# Designing a minibinder for a cytochrome c domain protein

The target is a cytochrome c domain-containing protein from the Alteromonas/Salinimonas group.

Target sequence: MCFALVGFSSIASAVQQTTTDLNEQDNRNEARAHAKELGSNLKTRLQEAIKRGGLEVGVEECKLVAEPIAHSLSKEGWTVGRTALRVRNPNNKPDDWETAQLIKFAEQLSENVTGPLEATHVDGKTGEFRYMKAITTGQVCTACHGEQVSPSVLSAIKKAYPEDEATGFKPGSLRGAFTLRYSPTDAE

Starting binder: SPFAFTLEAFENGEYNASELRLLLMIYMIDEGYDEDDDALEAALSSMSEEELREMMKEFLRRRESR

Computed backbone of the complex, before any changes:
């Protein structure tokens, strides 16, 4: 009787924990795929525009298409987007949880932590899953985000984003993060 | 032509190193380099402004001769 009760309880706990781990891992993998898709779509549109008319046209294209692309990927219970401590688009301002993760990412980068910088959270009451992945400033990103953005590009940025805060980044510093949510109740 | 715009701006000295890296990455991807090749970005990131300018000169020369 005592062995059977302990045995059943231990087995049930192990199965439940394994199933929960697989579900969270599945959500994490899907979030990574969505983040990659957003980044790739934005990169493609930016590159096409720069080929068409230079960096200024690239800034104009990003203003026109970045939010529609994020919205088109936000479906089947997912919300897909980007956020930062210093935003180009004020609609990307972080909430409290996102702000805390961005600060942690910035600290980890300053400490030279290797590997992908990611954060997840599952709301215990609603089951909402959240995912963030750091975006670092690459050398090629400094053309529009760096410390010496040319005057013509700055003029295009100010026209497209009058409240821009997103210049002065050094290569390797935290630019922002992909930020995603999955809500099971919105998956319908 | 996107090269005509780029050639004039480059000859006038209008691009800084950051702009040269971005433009070179875009043009080399268009030429058929691996578009997802992190090695390309890393190589461009390691180059000096002088090396970037020399690479842009060679790239534009090759495109004009086609």
């Amino acid at each position: 009787m005592c062995f059977a009760l302990v045995g059943f309880s231990s087995i049930a706990s192990a199965v439940q924990q394994t199933t929960t781990d697989l579900n969270e891992q599945d959500n994490r993998n899907e979030a990574r795929a969505h983040a990659k898709e957003l980044g790739s779509n934005l990169k493609t549109r930016l590159q096409e525009a720069i080929k068409r008319g230079g960096l200024e046209v690239g800034v104009e294209e990003c203003k026109l298409v970045a939010e529609p692309i994020a919205h088109s990927l936000s479906k089947e219970g997912w919300t897909v987007g980007r956020t930062a401590l210093r935003v180009r688009n004020p609609n990307n301002k972080p909430d409290d949880w996102e702000t805390a993760q961005l600060i942690k990412f910035a600290e980890q980068l300053s400490e030279n932590v290797t590997g992908p910088l990611e954060a997840t959270h599952v709301d215990g009451k609603t089951g909402e899953f959240r995912y963030m992945k750091a975006i670092t400033t690459g050398q090629v990103c400094t053309a529009c985000h760096g410390e010496q953005v040319s005057p013509s590009v700055l003029s295009a940025i100010k026209k497209a984003y009058p409240e821009d805060e997103a210049t002065g980044f050094k290569p390797g510093s935290l630019r922002g993060a992909f930020t995603l949510r999955y809500s099971p109740t919105d998956a319908e | 032509s996107p090269f005509a715009f780029t050639l004039e701006a480059f000859e006038n000295g209008e691009y800084n190193a950051s702009e040269l890296r971005l433009l070179l990455m875009i043009y080399m991807i268009d030429e058929g380099y691996d578009e997802d090749d992190d090695a390309l970005e890393a190589a461009l990131s390691s180059m000096s402004e002088e090396e970037l300018r020399e690479m842009m000169k060679e790239f534009l020369r090759r495109r004009e001769s086609r």

All structures here are predicted, and every verdict on binding is computed from them rather than measured.

## 1. E14N, L23I and A39E

Problem: How does the starting binder respond to E14N in a loop, L23I in helix 2 and A39E in helix 3?

Solution: The variant is a better predicted binder and becomes the running best. Only position 23 steadily touches the target, and isoleucine keeps leucine's hydrophobic contact with target L55. Elsewhere, binder F3 and A4 settle against target K51 and G53, while binder E41 leaves target V140. The added N-terminal contacts may help, but no single substitution can be credited.

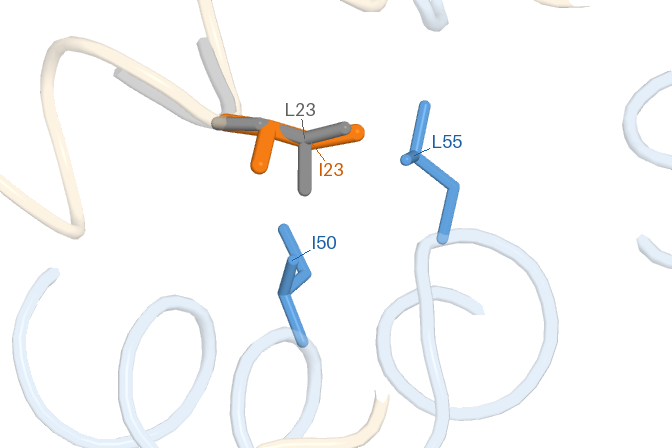
L23I near target I50 and L55, with the old side chain gray, the new one orange and target residues blue. Only one of the repeated predictions is pictured each time, with dashes for its possible hydrogen bonds; some don't hold up in repeat predictions, and the text doesn't count them.

## 2. I29W and E35L

Problem: What happens with I29W in helix 2 and E35L in the following loop?

Solution: The pair underperforms in silico and is dropped. Binder I29 only grazes target Q47, whereas tryptophan lies against both K43 and Q47. Leucine gives up E35's faint contact with those residues. Removing a negative charge near a lysine may cost something, although binder D37 now forms a salt bridge with target K43.

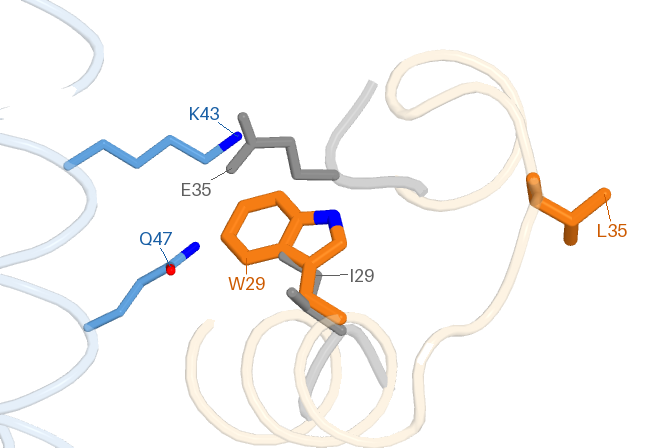
I29W and E35L beside target K43 and Q47.

## 3. A4G, E35M and D36E

Problem: Do the loop substitutions A4G, E35M and D36E improve on the running best?

Solution: Together they are predicted to weaken binding. Binder A4 rests on target G53 and makes a backbone hydrogen bond with K51. Glycine loses both and merely brushes target R52, perhaps because it makes the chain more flexible. Positions 35 and 36 also lose their light contact with target K43.

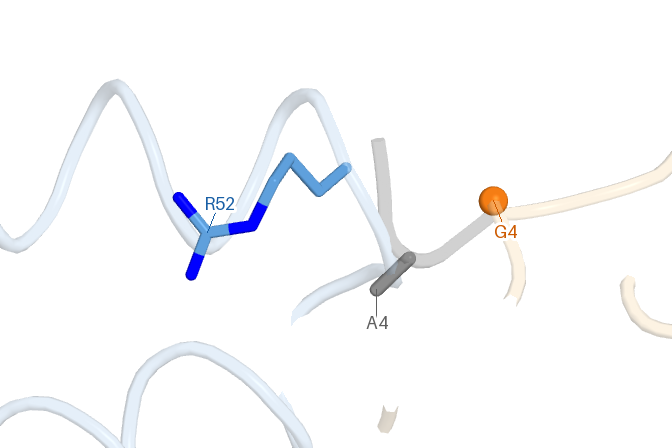
A4G near target R52, with the old binder laid onto the new pose.

## 4. N16L, I26L and E35R

Problem: How does N16L, just before helix 2, fare with I26L inside it and E35R after it?

Solution: This variant scores below the running best. Leucine 16 trades a hydrogen bond to the backbone of target Q148 for packing along Q148, V149 and S150. Leucine 26 keeps isoleucine's partners, target Q47, I50 and K51, while R35 finds none. Binder S18 also loses its hydrogen bond to target T142, and L22 leaves target A143, so the cost may be spread out.

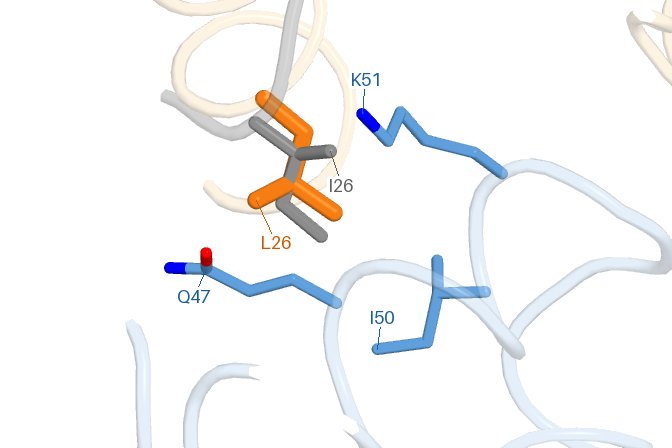
I26L among target Q47, I50 and K51.

## 5. P2E, L22I and E41P

Problem: What comes of P2E near the N-terminus, L22I in helix 2 and E41P in helix 3?

Solution: The combination is computed to be unfavorable. Binder L22 spans target I50, L55, V140 and A143, but isoleucine, which branches closer to the backbone, reaches only the last two. Positions 2 and 41 lose marginal contacts, and proline may strain helix 3. Binder Y15 gains hydrogen bonds to target L55 and E56, but F3 and A4 lose their packing.

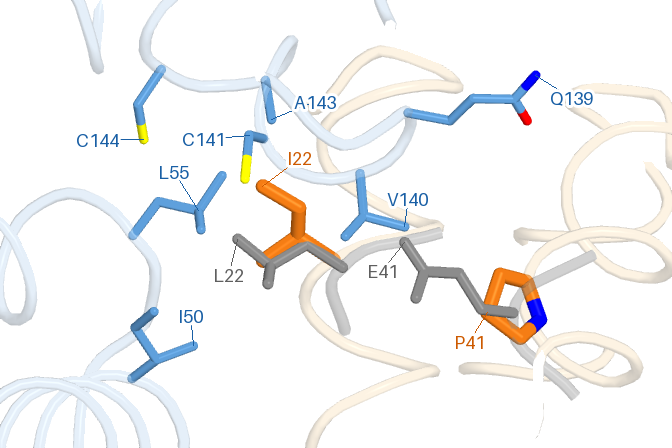
L22I and E41P, with target residues including I50, L55, V140 and A143.

## 6. R21M and I26V

Problem: Does helix 2 benefit from R21M and I26V?

Solution: The result is a poorer predicted binder. Methionine settles against target Q139, which R21 hardly reaches, and valine retains target Q47, I50 and K51. These contacts do not explain the decline.

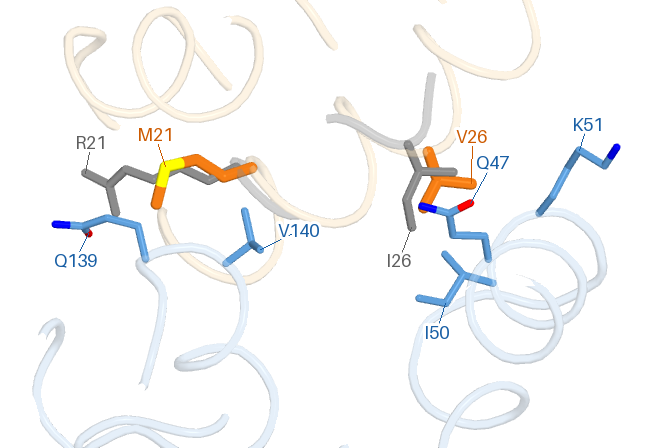
R21M and I26V with target Q47, I50, K51, Q139 and V140.

## 7. A4R and R21Q

Problem: What if A4R adds an arginine to the N-terminal loop while R21Q removes one from helix 2?

Solution: The variant underperforms the running best in silico. Glutamine gains a hydrogen bond to target Q139, but R4 loses alanine's contacts with target K51 and G53, and binder F3 lets go of K51 too. A long, positive side chain plausibly sits badly near target K51 and R52.

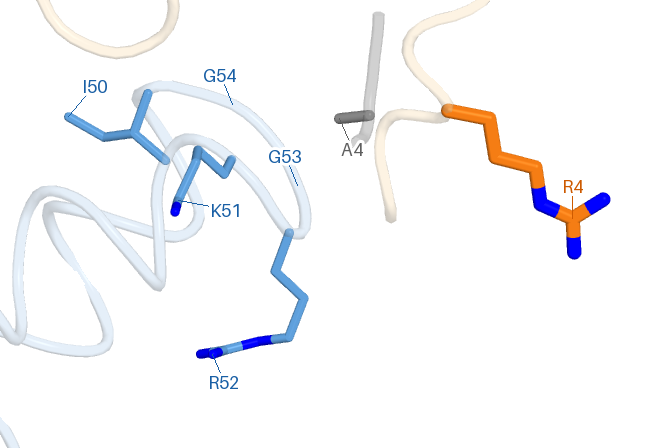
A4R beside the target stretch from I50 to G54.

## 8. R21Q and I29L

Problem: How does R21Q fare alongside I29L, also in helix 2?

Solution: This pair scores far below the running best. No reliable binding arrangement emerges, although R21 and I29 make only glancing contacts beforehand. Variant 7 carries R21Q and still docks, which casts suspicion on I29L or the combination.

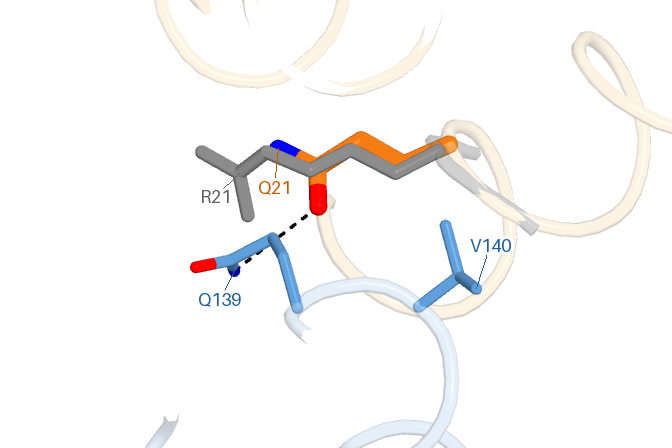
R21Q near target Q139 and V140.

## 9. S18I and I26V

Problem: What is the effect of pairing S18I, early in helix 2, with I26V?

Solution: The pair is predicted to strengthen binding and becomes the running best. Isoleucine gives up serine's hydrogen bond to target T142 but still packs against T142 and A143, whose methyl groups suit a hydrophobic partner. Valine keeps its three target neighbors.

The binder also shifts. Its F5 now forms a backbone hydrogen bond with target R52 and covers G53, and its Y15 bonds to the backbone of target L55. Since I26V also appears in the unfavorable variant 6, S18I is the likelier contributor, though it is never tested alone.

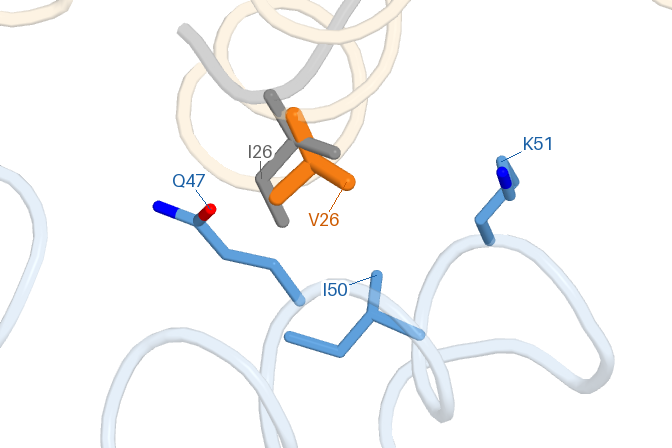
I26V next to target Q47, I50 and K51.

## 10. P2R, A4G and R21M

Problem: How do P2R and A4G at the N-terminus combine with R21M in helix 2?

Solution: They are computed to be strongly unfavorable. Position 2 has no steady contact either way, and methionine gains one with target V140. Glycine, however, loses A4's backbone hydrogen bond, now made with target R52, and binder Y15 loses its hold on target V153 and the L55 backbone. As in variant 3, a looser N-terminus may be involved.

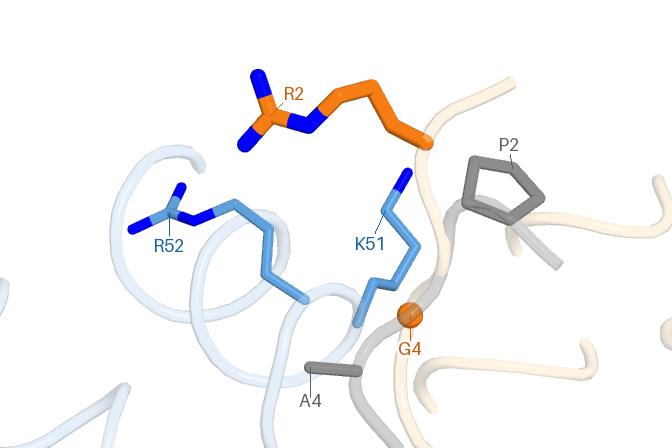
A4G and P2R near target K51 and R52, with the old binder laid onto the new pose.

## 11. F3Y and L40M

Problem: What do F3Y in the N-terminal loop and L40M in helix 3 do?

Solution: The variant outperforms the running best in silico and replaces it. Where phenylalanine only skims target K51 and R52, tyrosine packs against R52, a common pairing of aromatic ring and arginine. Position 40 makes no steady contact, but binder M25 gains one with target V140, so L40M could be acting indirectly.

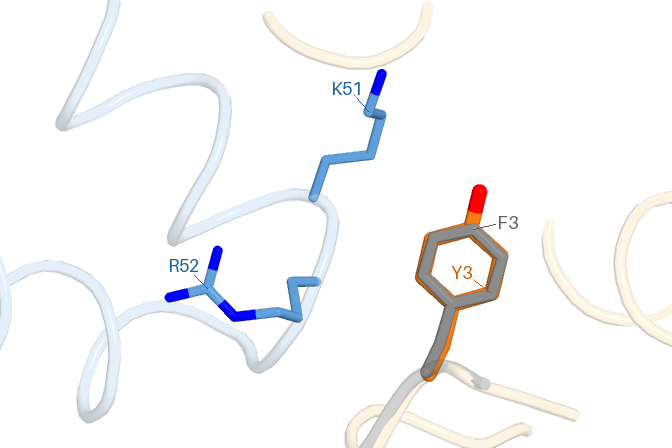
F3Y beside target K51 and R52.

## 12. Y15D, N16L and E41D

Problem: How does the binder take Y15D and N16L before helix 2, plus E41D in helix 3?

Solution: It becomes a much poorer predicted binder, with no dependable placement on the target. Binder Y15 packs against target L55, E56 and V153 and hydrogen-bonds to the first two. Aspartate lacks that ring and may be repelled by E56. N16L also removes the side chain that bonds to target Q148, though variant 4 still docks with it. E41 has no steady contact to lose.

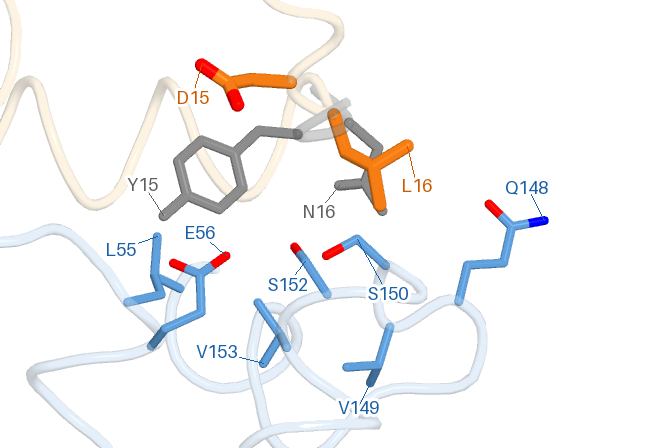
Y15D and N16L, with target residues including L55, E56, Q148 and V153.

## 13. S1Q and F5Q

Problem: What follows from two glutamines in the N-terminal loop, S1Q and F5Q?

Solution: They are predicted to weaken binding sharply. Position 1 has no steady partner before or after. Binder F5 lies over target G53 and G54, where exposed backbone suits a flat ring, and its own backbone bonds to target R52. Glutamine keeps little of this, probably the main cost, even though binder T6 picks up target G54.

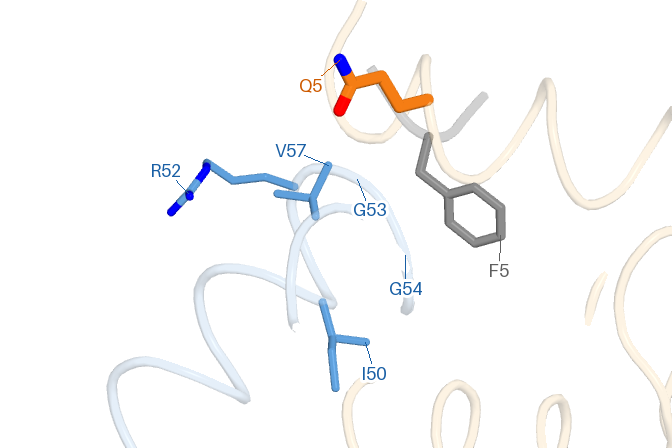
F5Q near target I50, R52, G53, G54 and V57.

## 14. Y3F and L22R

Problem: What happens when Y3F restores phenylalanine and L22R places arginine in helix 2?

Solution: The variant scores far below the running best, and its position on the target becomes uncertain. Earlier designs dock with F3, so L22R is the likelier cause. It puts a charge where leucine fits among hydrophobic target I50, L55, V140 and A143.

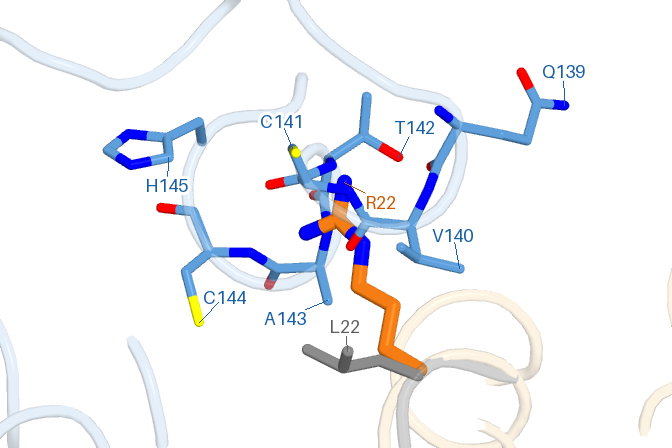
L22R near target V140 to H145, with the variant laid onto the earlier design's pose.

## 15. R21M and I29Q

Problem: How does R21M behave with I29Q, further along helix 2?

Solution: The pair underperforms by a wide margin in silico, yielding no trustworthy complex. Binder R21 has no steady contact and I29 only grazes target Q47, so lost contacts explain little. Variants 6 and 10 dock with R21M, hinting that I29 may support the binder's own fold.

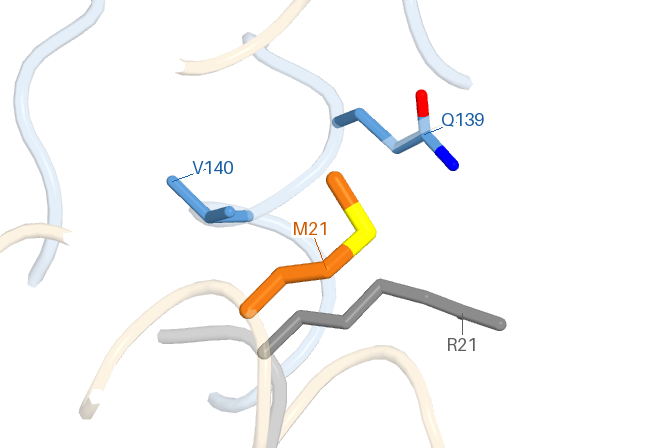
R21M near target Q139 and V140.

## What this target wants

The best design is variant 11, a far better predicted binder than the start. It carries F3Y, E14N, S18I, L23I, I26V, A39E and L40M.

Final binder: SPYAFTLEAFENGNYNAIELRLILMVYMIDEGYDEDDDEMEAALSSMSEEELREMMKEFLRRRESR

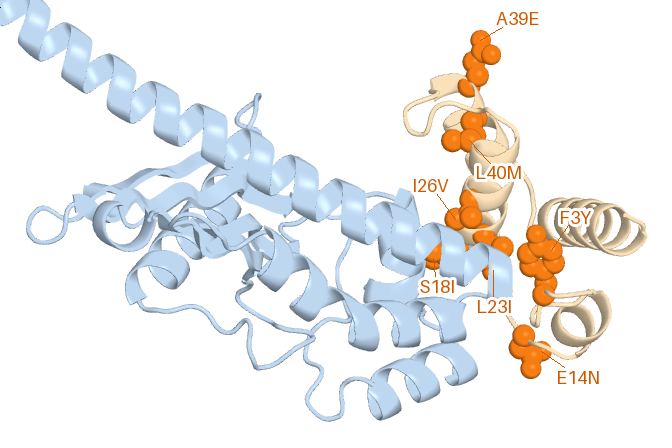
The final complex, with the target pale blue, the binder pale orange and side chains that differ from the start as orange spheres.

The predictions favor a hydrophobic face on binder helix 2. L22 sits at its center, with I18 on target T142 and A143, I23 on I50 and L55, M25 on V140, and V26 on Q47 and I50. Around it, they favor aromatic rings: binder Y3 on target R52, F5 over G53 and G54, and Y15 against L55, E56 and V153. Alanine at position 4 supplies a backbone hydrogen bond to target R52.

Polar side chains complete the modelled rim. Binder N16 and E19 hydrogen-bond to target Q148 and S150, while acidic D30 and E35 pair with target K51 and K43.

The predictions argue against glycine or arginine at binder position 4, losing the rings at 5 or 15, and isoleucine or arginine at 22. Every variant that replaces R21, I29 or E35 also fares worse, even when it adds contacts. Because all these substitutions come in combinations, each individual preference remains an inference.